Side-chain changes in a minibinder against a bacterial ACT domain-containing protein

Target sequence: MGDLEAGVVDLNILLANMKATLFAQNYVFASVQEAHKQAIGNYDFLGSFVEDEGLSLIMEAEVADKAGLPYNGVFKRISLQVHSSLEAVGLTAAISNVLASKGISANVVAACYHDHIFVPSPRAEEAKSLLEKLSKDAQCEK

Starting minibinder: GPNFTPAQRARHAEITAELREVKAKIRASSDAKERKYLERLFKFLKNVFALELGEEALERVLRELQ

Predicted complex (target, then binder):
Amino acid sequence: MGDLEAGVVDLNILLANMKATLFAQNYVFASVQEAHKQAIGNYDFLGSFVEDEGLSLIMEAEVADKAGLPYNGVFKRISLQVHSSLEAVGLTAAISNVLASKGISANVVAACYHDHIFVPSPRAEEAKSLLEKLSKDAQCEK
Amino acid sequence: GPNFTPAQRARHAEITAELREVKAKIRASSDAKERKYLERLFKFLKNVFALELGEEALERVLRELQ
Repeated sequence: MGDLEAGVVDLNILLANMKATLFAQNYVFASVQEAHKQAIGNYDFLGSFVEDEGLSLIMEAEVADKAGLPYNGVFKRISLQVHSSLEAVGLTAAISNVLASKGISANVVAACYHDHIFVPSPRAEEAKSLLEKLSKDAQCEK
Repeated sequence: GPNFTPAQRARHAEITAELREVKAKIRASSDAKERKYLERLFKFLKNVFALELGEEALERVLRELQ
């Protein structure tokens, strides 16, 4: 009766327990045309996504520079140490809303175990602080 | 070069055309951000060419583009 294990995840519990880890590496988003995808095998990347325009890549800026891959903007990665469900409702929205309220662009990748948030490198510490405040506020609302 | 397969010759033509197009865009660009993007793309295409077709062939193409 009080245990809601049947796929319902309380947003406030997720927010209250999330911990933000800010990584030191710089990341970029790049794209490689289908005709040139063979060349990517020589370089490490964090993630990829197939699009009609080519293979989108998330990779360290250093690696992209070595490869010569063009990109726009440099980002930092913040990982949320809460074990999110891909079916959780509202977590991404809450994160995006708080960052948007301060004009911070956010790219959210919902991975198998964690959400990863990519923000412009100059705004990374501010973004981390906003997420920590969001979590602290959720703890106070119990 | 002398021993390229038909597939390699097709790639040579394709990547050479891309190198030429990007170089022309760099020369025409008046936007520093766009030029930086195009210069990176040019570097990437050179890396792809060298990987598939070799450094000597790349050097010949680059001389022809200038």

All structures and binding outcomes here are computed, with each verdict drawn from a predicted interface rather than a measurement.

Problem: What happens when the binder's second helix takes the change glutamate 52 to alanine?

Solution: The candidate is predicted to bind worse, so the starting design stays. Glu52 only grazes the target's Gln38, and alanine keeps no steady contact. Elsewhere, binder Tyr37 gains contact with target Tyr71 and Asn72, while binder Leu45 loses target His36. That shift may matter more than the faint contact removed.

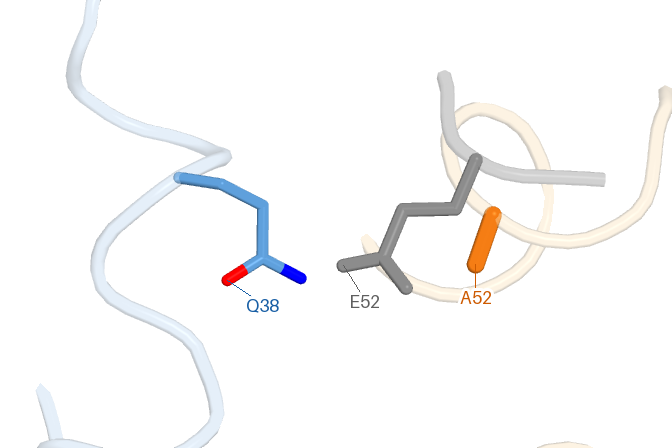
Glutamate 52 to alanine near target Gln38, with the old side chain gray, the new one orange and target residues blue. Each close-up shows one of several predicted models, with close polar atoms joined by dashes; the discussion ignores those that don't recur across predictions.

Problem: On the binder's first helix, what does arginine 11 to isoleucine do?

Solution: Predicted affinity falls sharply, and the binder has no reliable placement. Arg11 hydrogen bonds to the target's His36 and the backbone of Ala35. Isoleucine is shorter and has no side-chain donor, so the loss of these bonds is the likely cause.

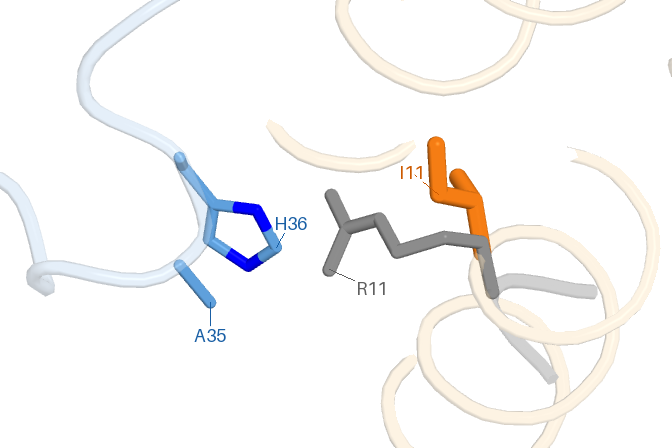
Arginine 11 to isoleucine, with target Ala35 and His36.

Problem: How does the binder fare with tyrosine 37 to tryptophan and leucine 51 to alanine, both on its second helix?

Solution: It is a better predicted binder, and both changes carry forward. Tyr37 rests on the target's Pro70, whereas Trp37 extends along that loop to Tyr71 and Asn72 too. Ala51 gives up the contact leucine makes with target Ala39. The broader ring plausibly supplies the gain, but this candidate cannot separate the two changes.

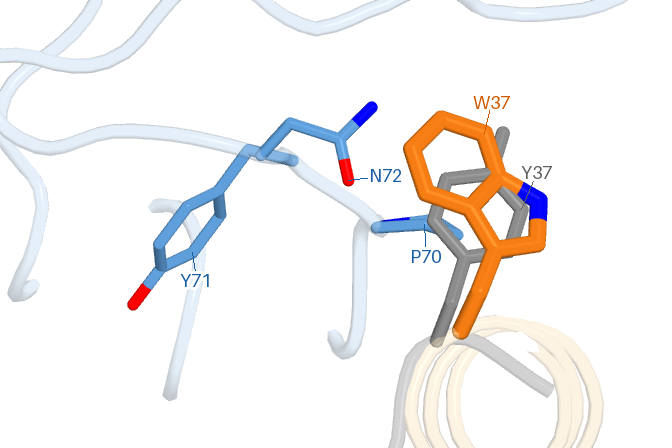
Tyrosine 37 to tryptophan, with target Pro70, Tyr71 and Asn72.

Problem: What follows from asparagine 47 to tyrosine on the binder's second helix?

Solution: The candidate ranks far worse than the best design so far, and its binding arrangement is uncertain. Asn47 hydrogen bonds to the backbone of target Lys66 and Ala67. A compact amide suits exposed backbone at the end of a helix, and a bulky tyrosine probably cannot reproduce that geometry.

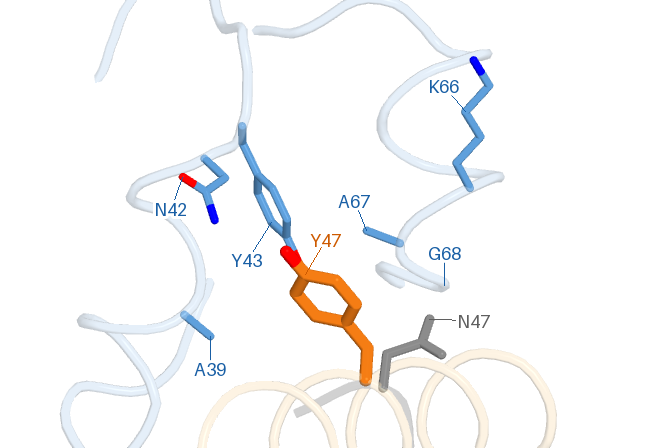
Asparagine 47 to tyrosine, with target Ala39, Asn42, Tyr43, Lys66, Ala67 and Gly68.

Problem: What if the binder's first helix carries glutamate 14 to lysine along with glutamate 18 to glycine?

Solution: The pair is computed to be strongly unfavorable, leaving no trustworthy model of the complex. Glu14 only brushes target Ala35, but Glu18 hydrogen bonds to target His36. Glycine removes that side chain and tends to loosen helices, while lysine reverses a nearby charge. Either change could be responsible.

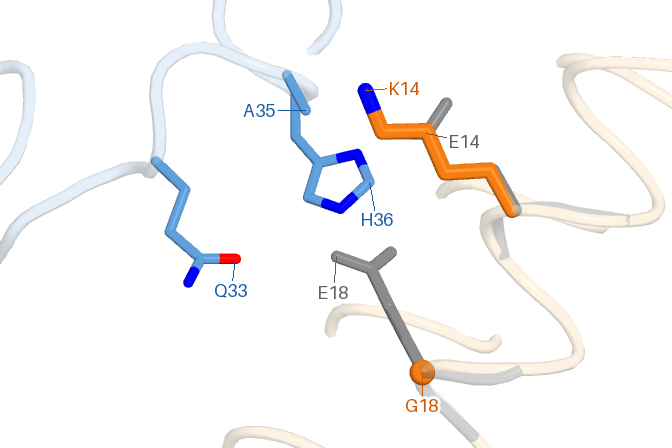
Glutamate 14 to lysine and glutamate 18 to glycine, laid onto the earlier design's pose near target Gln33, Ala35 and His36.

Problem: What is the effect of lysine 43 to leucine on the binder's second helix?

Solution: Predicted affinity is about the same, and the change is not kept. Lys43 hydrogen bonds to the backbone of target Asp65 and lies against Gly68. Leucine retains only the Gly68 contact, which suggests that the hydrogen bond is dispensable as long as a side chain covers the glycine.

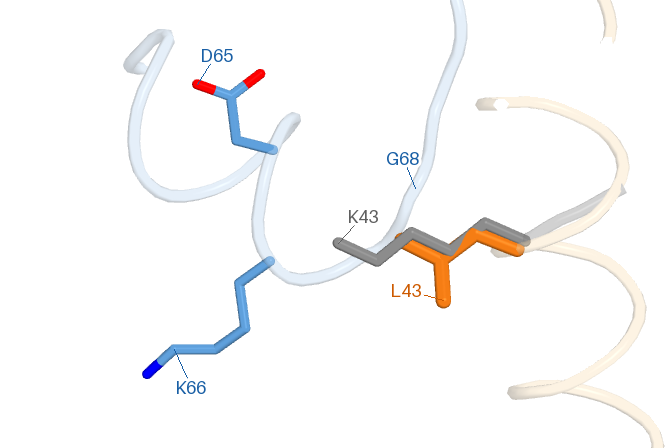
Lysine 43 to leucine, with target Asp65, Lys66 and Gly68.

Problem: Next door in the binder, how does phenylalanine 44 to tyrosine compare?

Solution: This candidate is predicted to bind much worse and cannot be placed with confidence. Phe44 nestles among the target's Val32, His36, Gly68 and Leu69. Tyrosine adds only a hydroxyl, but a snug, largely nonpolar site may offer that group neither room nor a hydrogen-bonding partner.

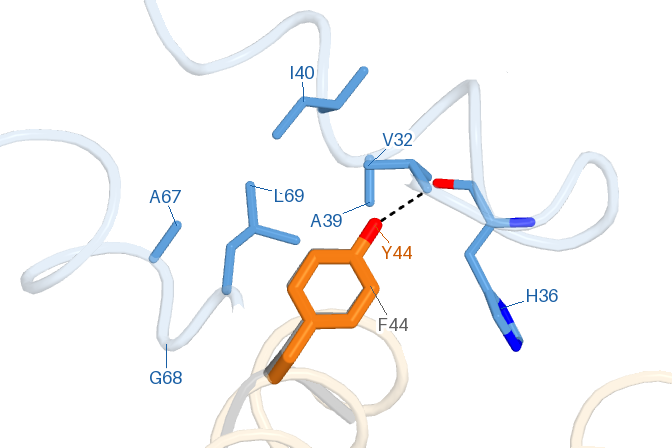
Phenylalanine 44 to tyrosine, with target Val32, His36, Ala39, Ile40, Ala67, Gly68 and Leu69.

Problem: How does the binder respond to glutamate 14 to arginine, glutamate 18 to threonine and arginine 40 to methionine?

Solution: It ranks far worse, with no dependable bound structure. Glu14 sits at the edge of target Ala35, and Glu18 bonds to target His36, a reach threonine may lack. Binder Arg40 forms a salt bridge with target Asp65, lies against Pro70 and Tyr71, and hydrogen bonds to the latter. Methionine cannot supply those polar interactions, but no single change can be blamed here.

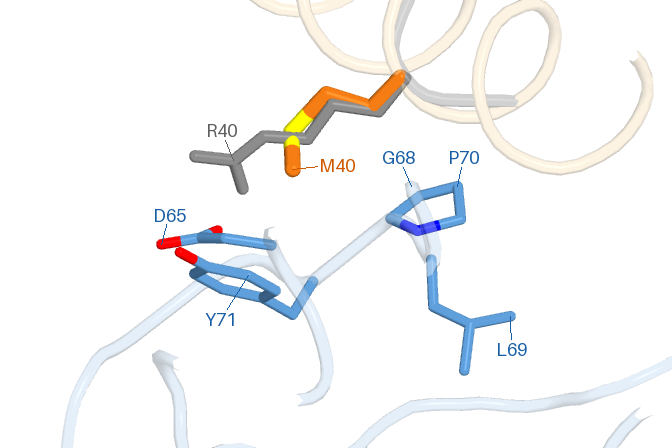
Arginine 40 to methionine, laid onto the earlier design's pose by target Asp65, Gly68, Leu69, Pro70 and Tyr71.

Problem: What does the binder's arginine 40 to serine do alone?

Solution: Predicted affinity rises, making this the best design so far. Serine gives up the salt bridge to target Asp65 and all contact with Tyr71, keeping only Pro70. The contacts do not explain the gain. Perhaps a small residue lets the helix settle against the loop, or avoids the cost of immobilizing a long, well-hydrated arginine.

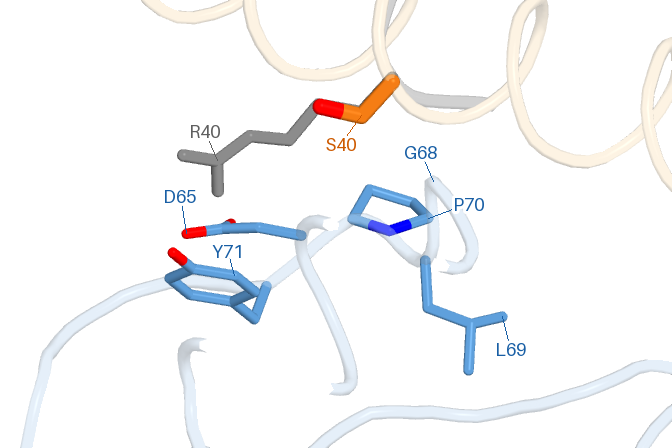
Arginine 40 to serine, with target Asp65, Gly68, Leu69, Pro70 and Tyr71.

Problem: With Ser40 in place, what comes of lysine 43 to isoleucine, phenylalanine 44 to tyrosine and glutamate 52 to phenylalanine in the binder?

Solution: The result is a much poorer predicted binder whose position is unresolved. In the best design so far, Lys43 contacts target Asp65 and Gly68, Phe44 has added target Ala39 to its neighbors, and Glu52 hydrogen bonds to target Gln38. Tyr44 is the leading suspect given its showing alone, though the other changes each remove a hydrogen-bonding group.

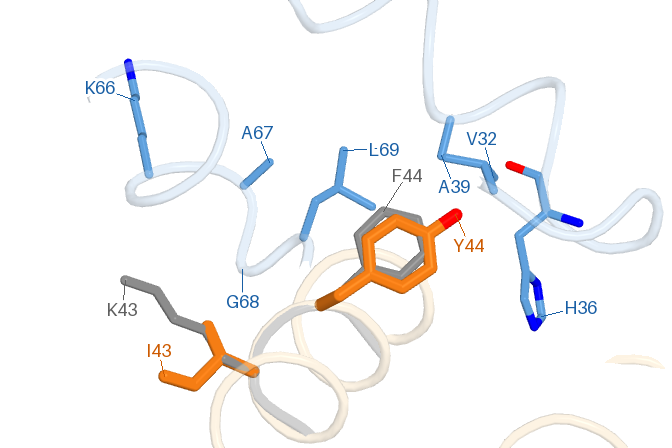
Phenylalanine 44 to tyrosine and lysine 43 to isoleucine, laid onto the earlier design's pose by target Val32, His36, Ala39 and Lys66 through Leu69.

Problem: Where do glutamate 18 to lysine, leucine 41 to phenylalanine and glutamate 52 to arginine leave the binder?

Solution: It is predicted to bind far worse, and no convincing complex emerges. Glu18 now hydrogen bonds to target Gln33 and His36, and Glu52 to target Gln38, so both charge reversals replace working acceptors with donors. Leu41 only skims target Gly68 and Pro70, where a ring might crowd the loop. The individual effects remain unknown.

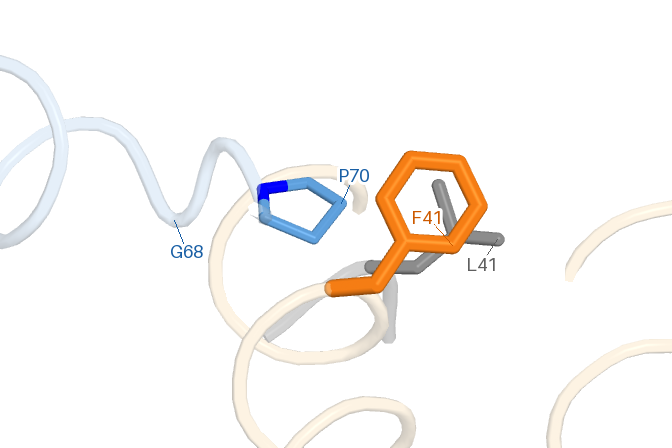
Leucine 41 to phenylalanine, laid onto the earlier design's pose near target Gly68 and Pro70.

Problem: What does isoleucine 15 to valine do on the binder's first helix?

Solution: Predicted affinity drops steeply. Ile15 has only a glancing contact with target His36, and valine has no steady one. The larger differences lie elsewhere: binder Arg11 loses its bonds to target Ala35 and His36, and binder Phe44 loses His36. Binder Val48 and Phe49 pick up target Ala39 and His36, respectively. In this setting, removing one carbon appears to shift how the binder sits.

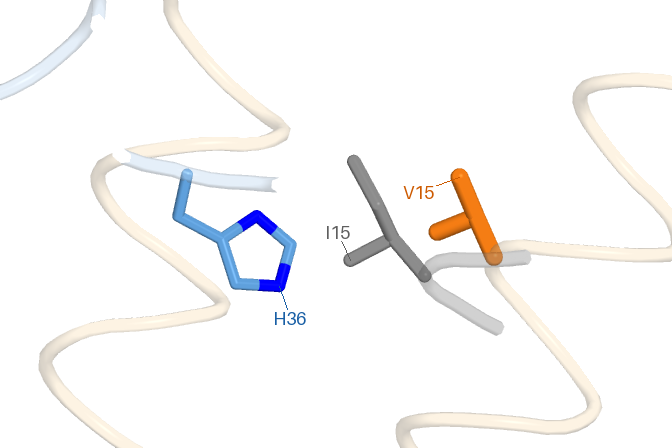
Isoleucine 15 to valine, with target His36.

Problem: And if the binder combines glutamate 14 to valine, isoleucine 15 to valine and phenylalanine 44 to tyrosine?

Solution: The combination is computed to be highly unfavorable, with no credible placement. Glu14 and Ile15 lightly touch target Ala35 and His36, while Phe44 fills the site around target Val32 and Leu69. Val15 and Tyr44 each rank far worse alone, so this says little about Val14.

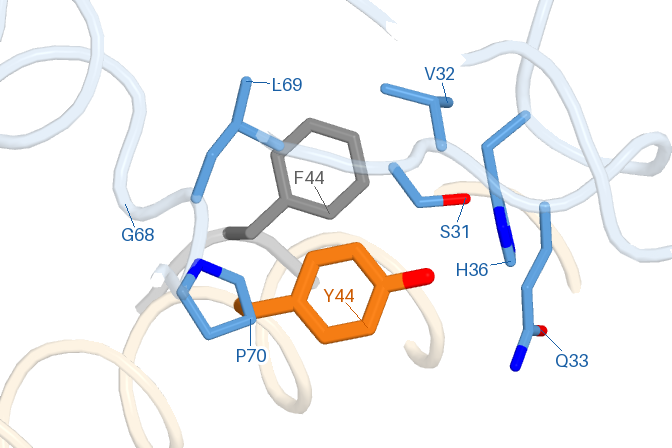
Phenylalanine 44 to tyrosine, with target Ser31, Val32, Gln33, His36, Gly68, Leu69 and Pro70.

Problem: How does the binder do with tryptophan 37 to phenylalanine?

Solution: It is a poorer predicted binder, and tryptophan stays. Phenylalanine holds on to target Pro70 but loses Tyr71 and Asn72, resembling the original tyrosine. This isolated change supports the idea that tryptophan's larger ring helps by covering more of the loop.

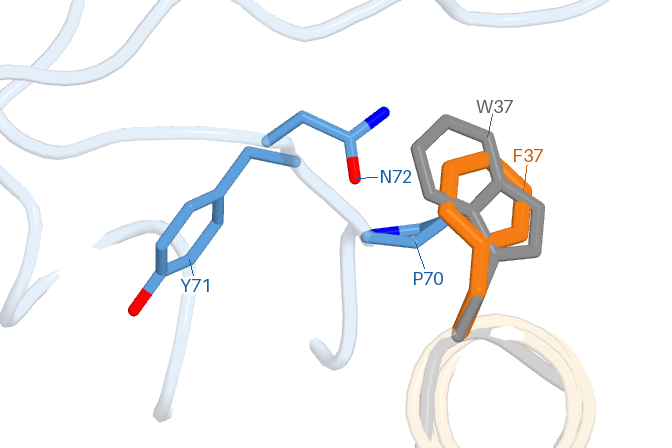
Tryptophan 37 to phenylalanine, with target Pro70, Tyr71 and Asn72.

Problem: What about serine 40 to asparagine in the binder?

Solution: The candidate ranks worse. Both residues lie against target Pro70, and binder Leu41 even gains contact with that proline, so the contacts offer no clear reason. Serine outranks both arginine and asparagine, which hints that small size matters here.

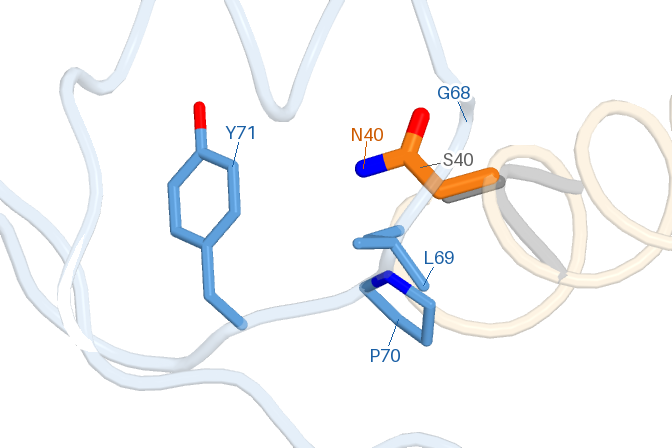
Serine 40 to asparagine, with target Gly68, Leu69, Pro70 and Tyr71.

Problem: What happens when the binder takes isoleucine 15 to valine, leucine 41 to glutamate and lysine 43 to leucine?

Solution: It is predicted to bind better, and all three changes join the best design so far. Val15 keeps a light touch on target His36. Glu41 lies against target Pro70, presumably through its methylene groups, where leucine only skims it. Leu43 covers target Gly68 without lysine's bond to Asp65. Tested singly, Val15 ranks far worse and Leu43, in an earlier design, is neutral. Glu41 is never tested alone, so the gain belongs to the combination.

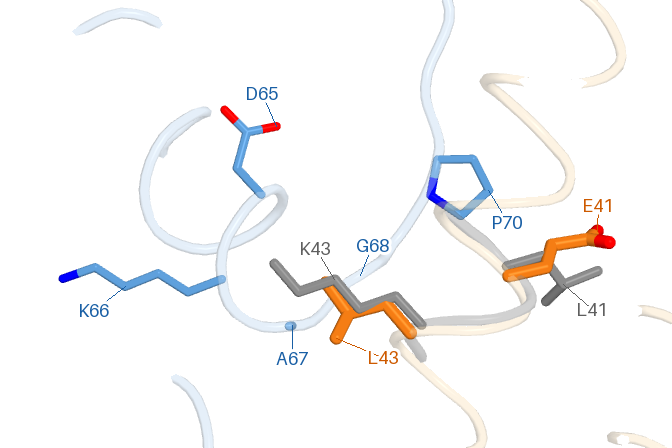
Lysine 43 to leucine and leucine 41 to glutamate, with target Asp65 through Gly68 and Pro70.

Problem: What is the result of leucine 45 to methionine on the binder's second helix?

Solution: Predicted affinity falls a long way, and the binder's position becomes uncertain, so leucine stays. Leu45 presses against target His36. Methionine is also nonpolar but is longer and more flexible, suggesting that this contact depends on leucine's branched shape.

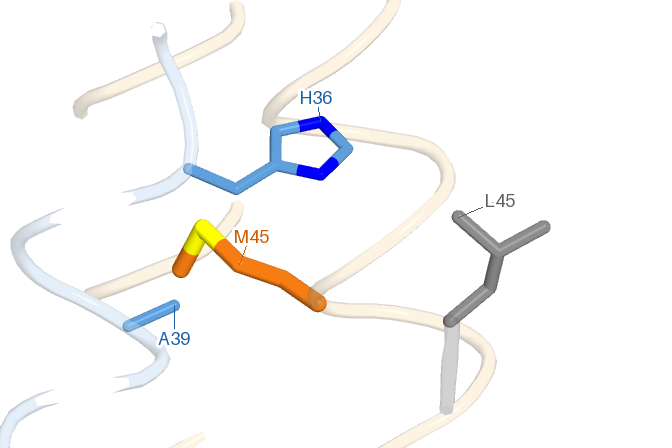
Leucine 45 to methionine, with target His36 and Ala39.

The best design overall carries Val15, Trp37, Ser40, Glu41, Leu43 and Ala51. It is a far better predicted binder than the start, with a confidently modelled interface.

Final sequence: GPNFTPAQRARHAEVTAELREVKAKIRASSDAKERKWLESEFLFLKNVFAAELGEEALERVLRELQ

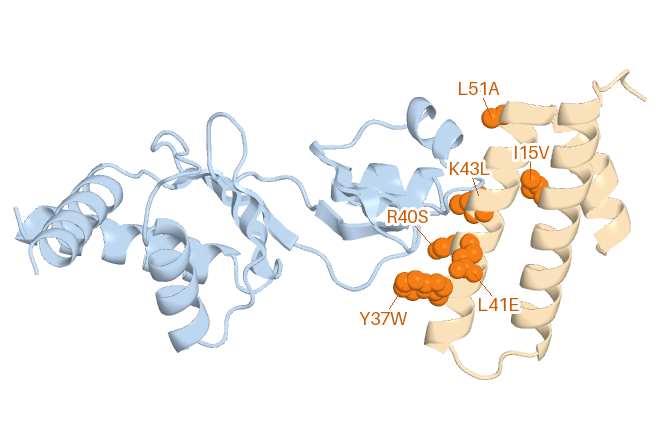
The final complex, with the target pale blue, the binder pale orange and side chains that differ from the start as orange spheres.

The predictions favor a binder that surrounds the target's His36 and covers its loop from Gly68 to Asn72. Around His36, they favor hydrogen bonds from binder Arg11 and Glu18 and nonpolar contact from Leu45, although Glu18 is only ever changed alongside other residues. Binder Phe44 supplies a plain aromatic ring for the site formed by target Val32, His36, Ala39, Gly68 and Leu69, and binder Asn47 offers a compact amide to the backbone of target Lys66 and Ala67.

Along the target's loop, the favored binder residues are a broad tryptophan at 37 and a small serine at 40, with no need for a salt bridge to target Asp65. Lysine or leucine can serve at binder position 43, while Val15 and Glu41 are supported only together with Leu43. The predictions argue against isoleucine at binder position 11, a smaller ring at 37, a hydroxyl on the ring at 44, methionine at 45 and tyrosine at 47. They also advise care in trimming Ile15 or Glu52 alone, since changing even a faint contact can rearrange the modelled interface.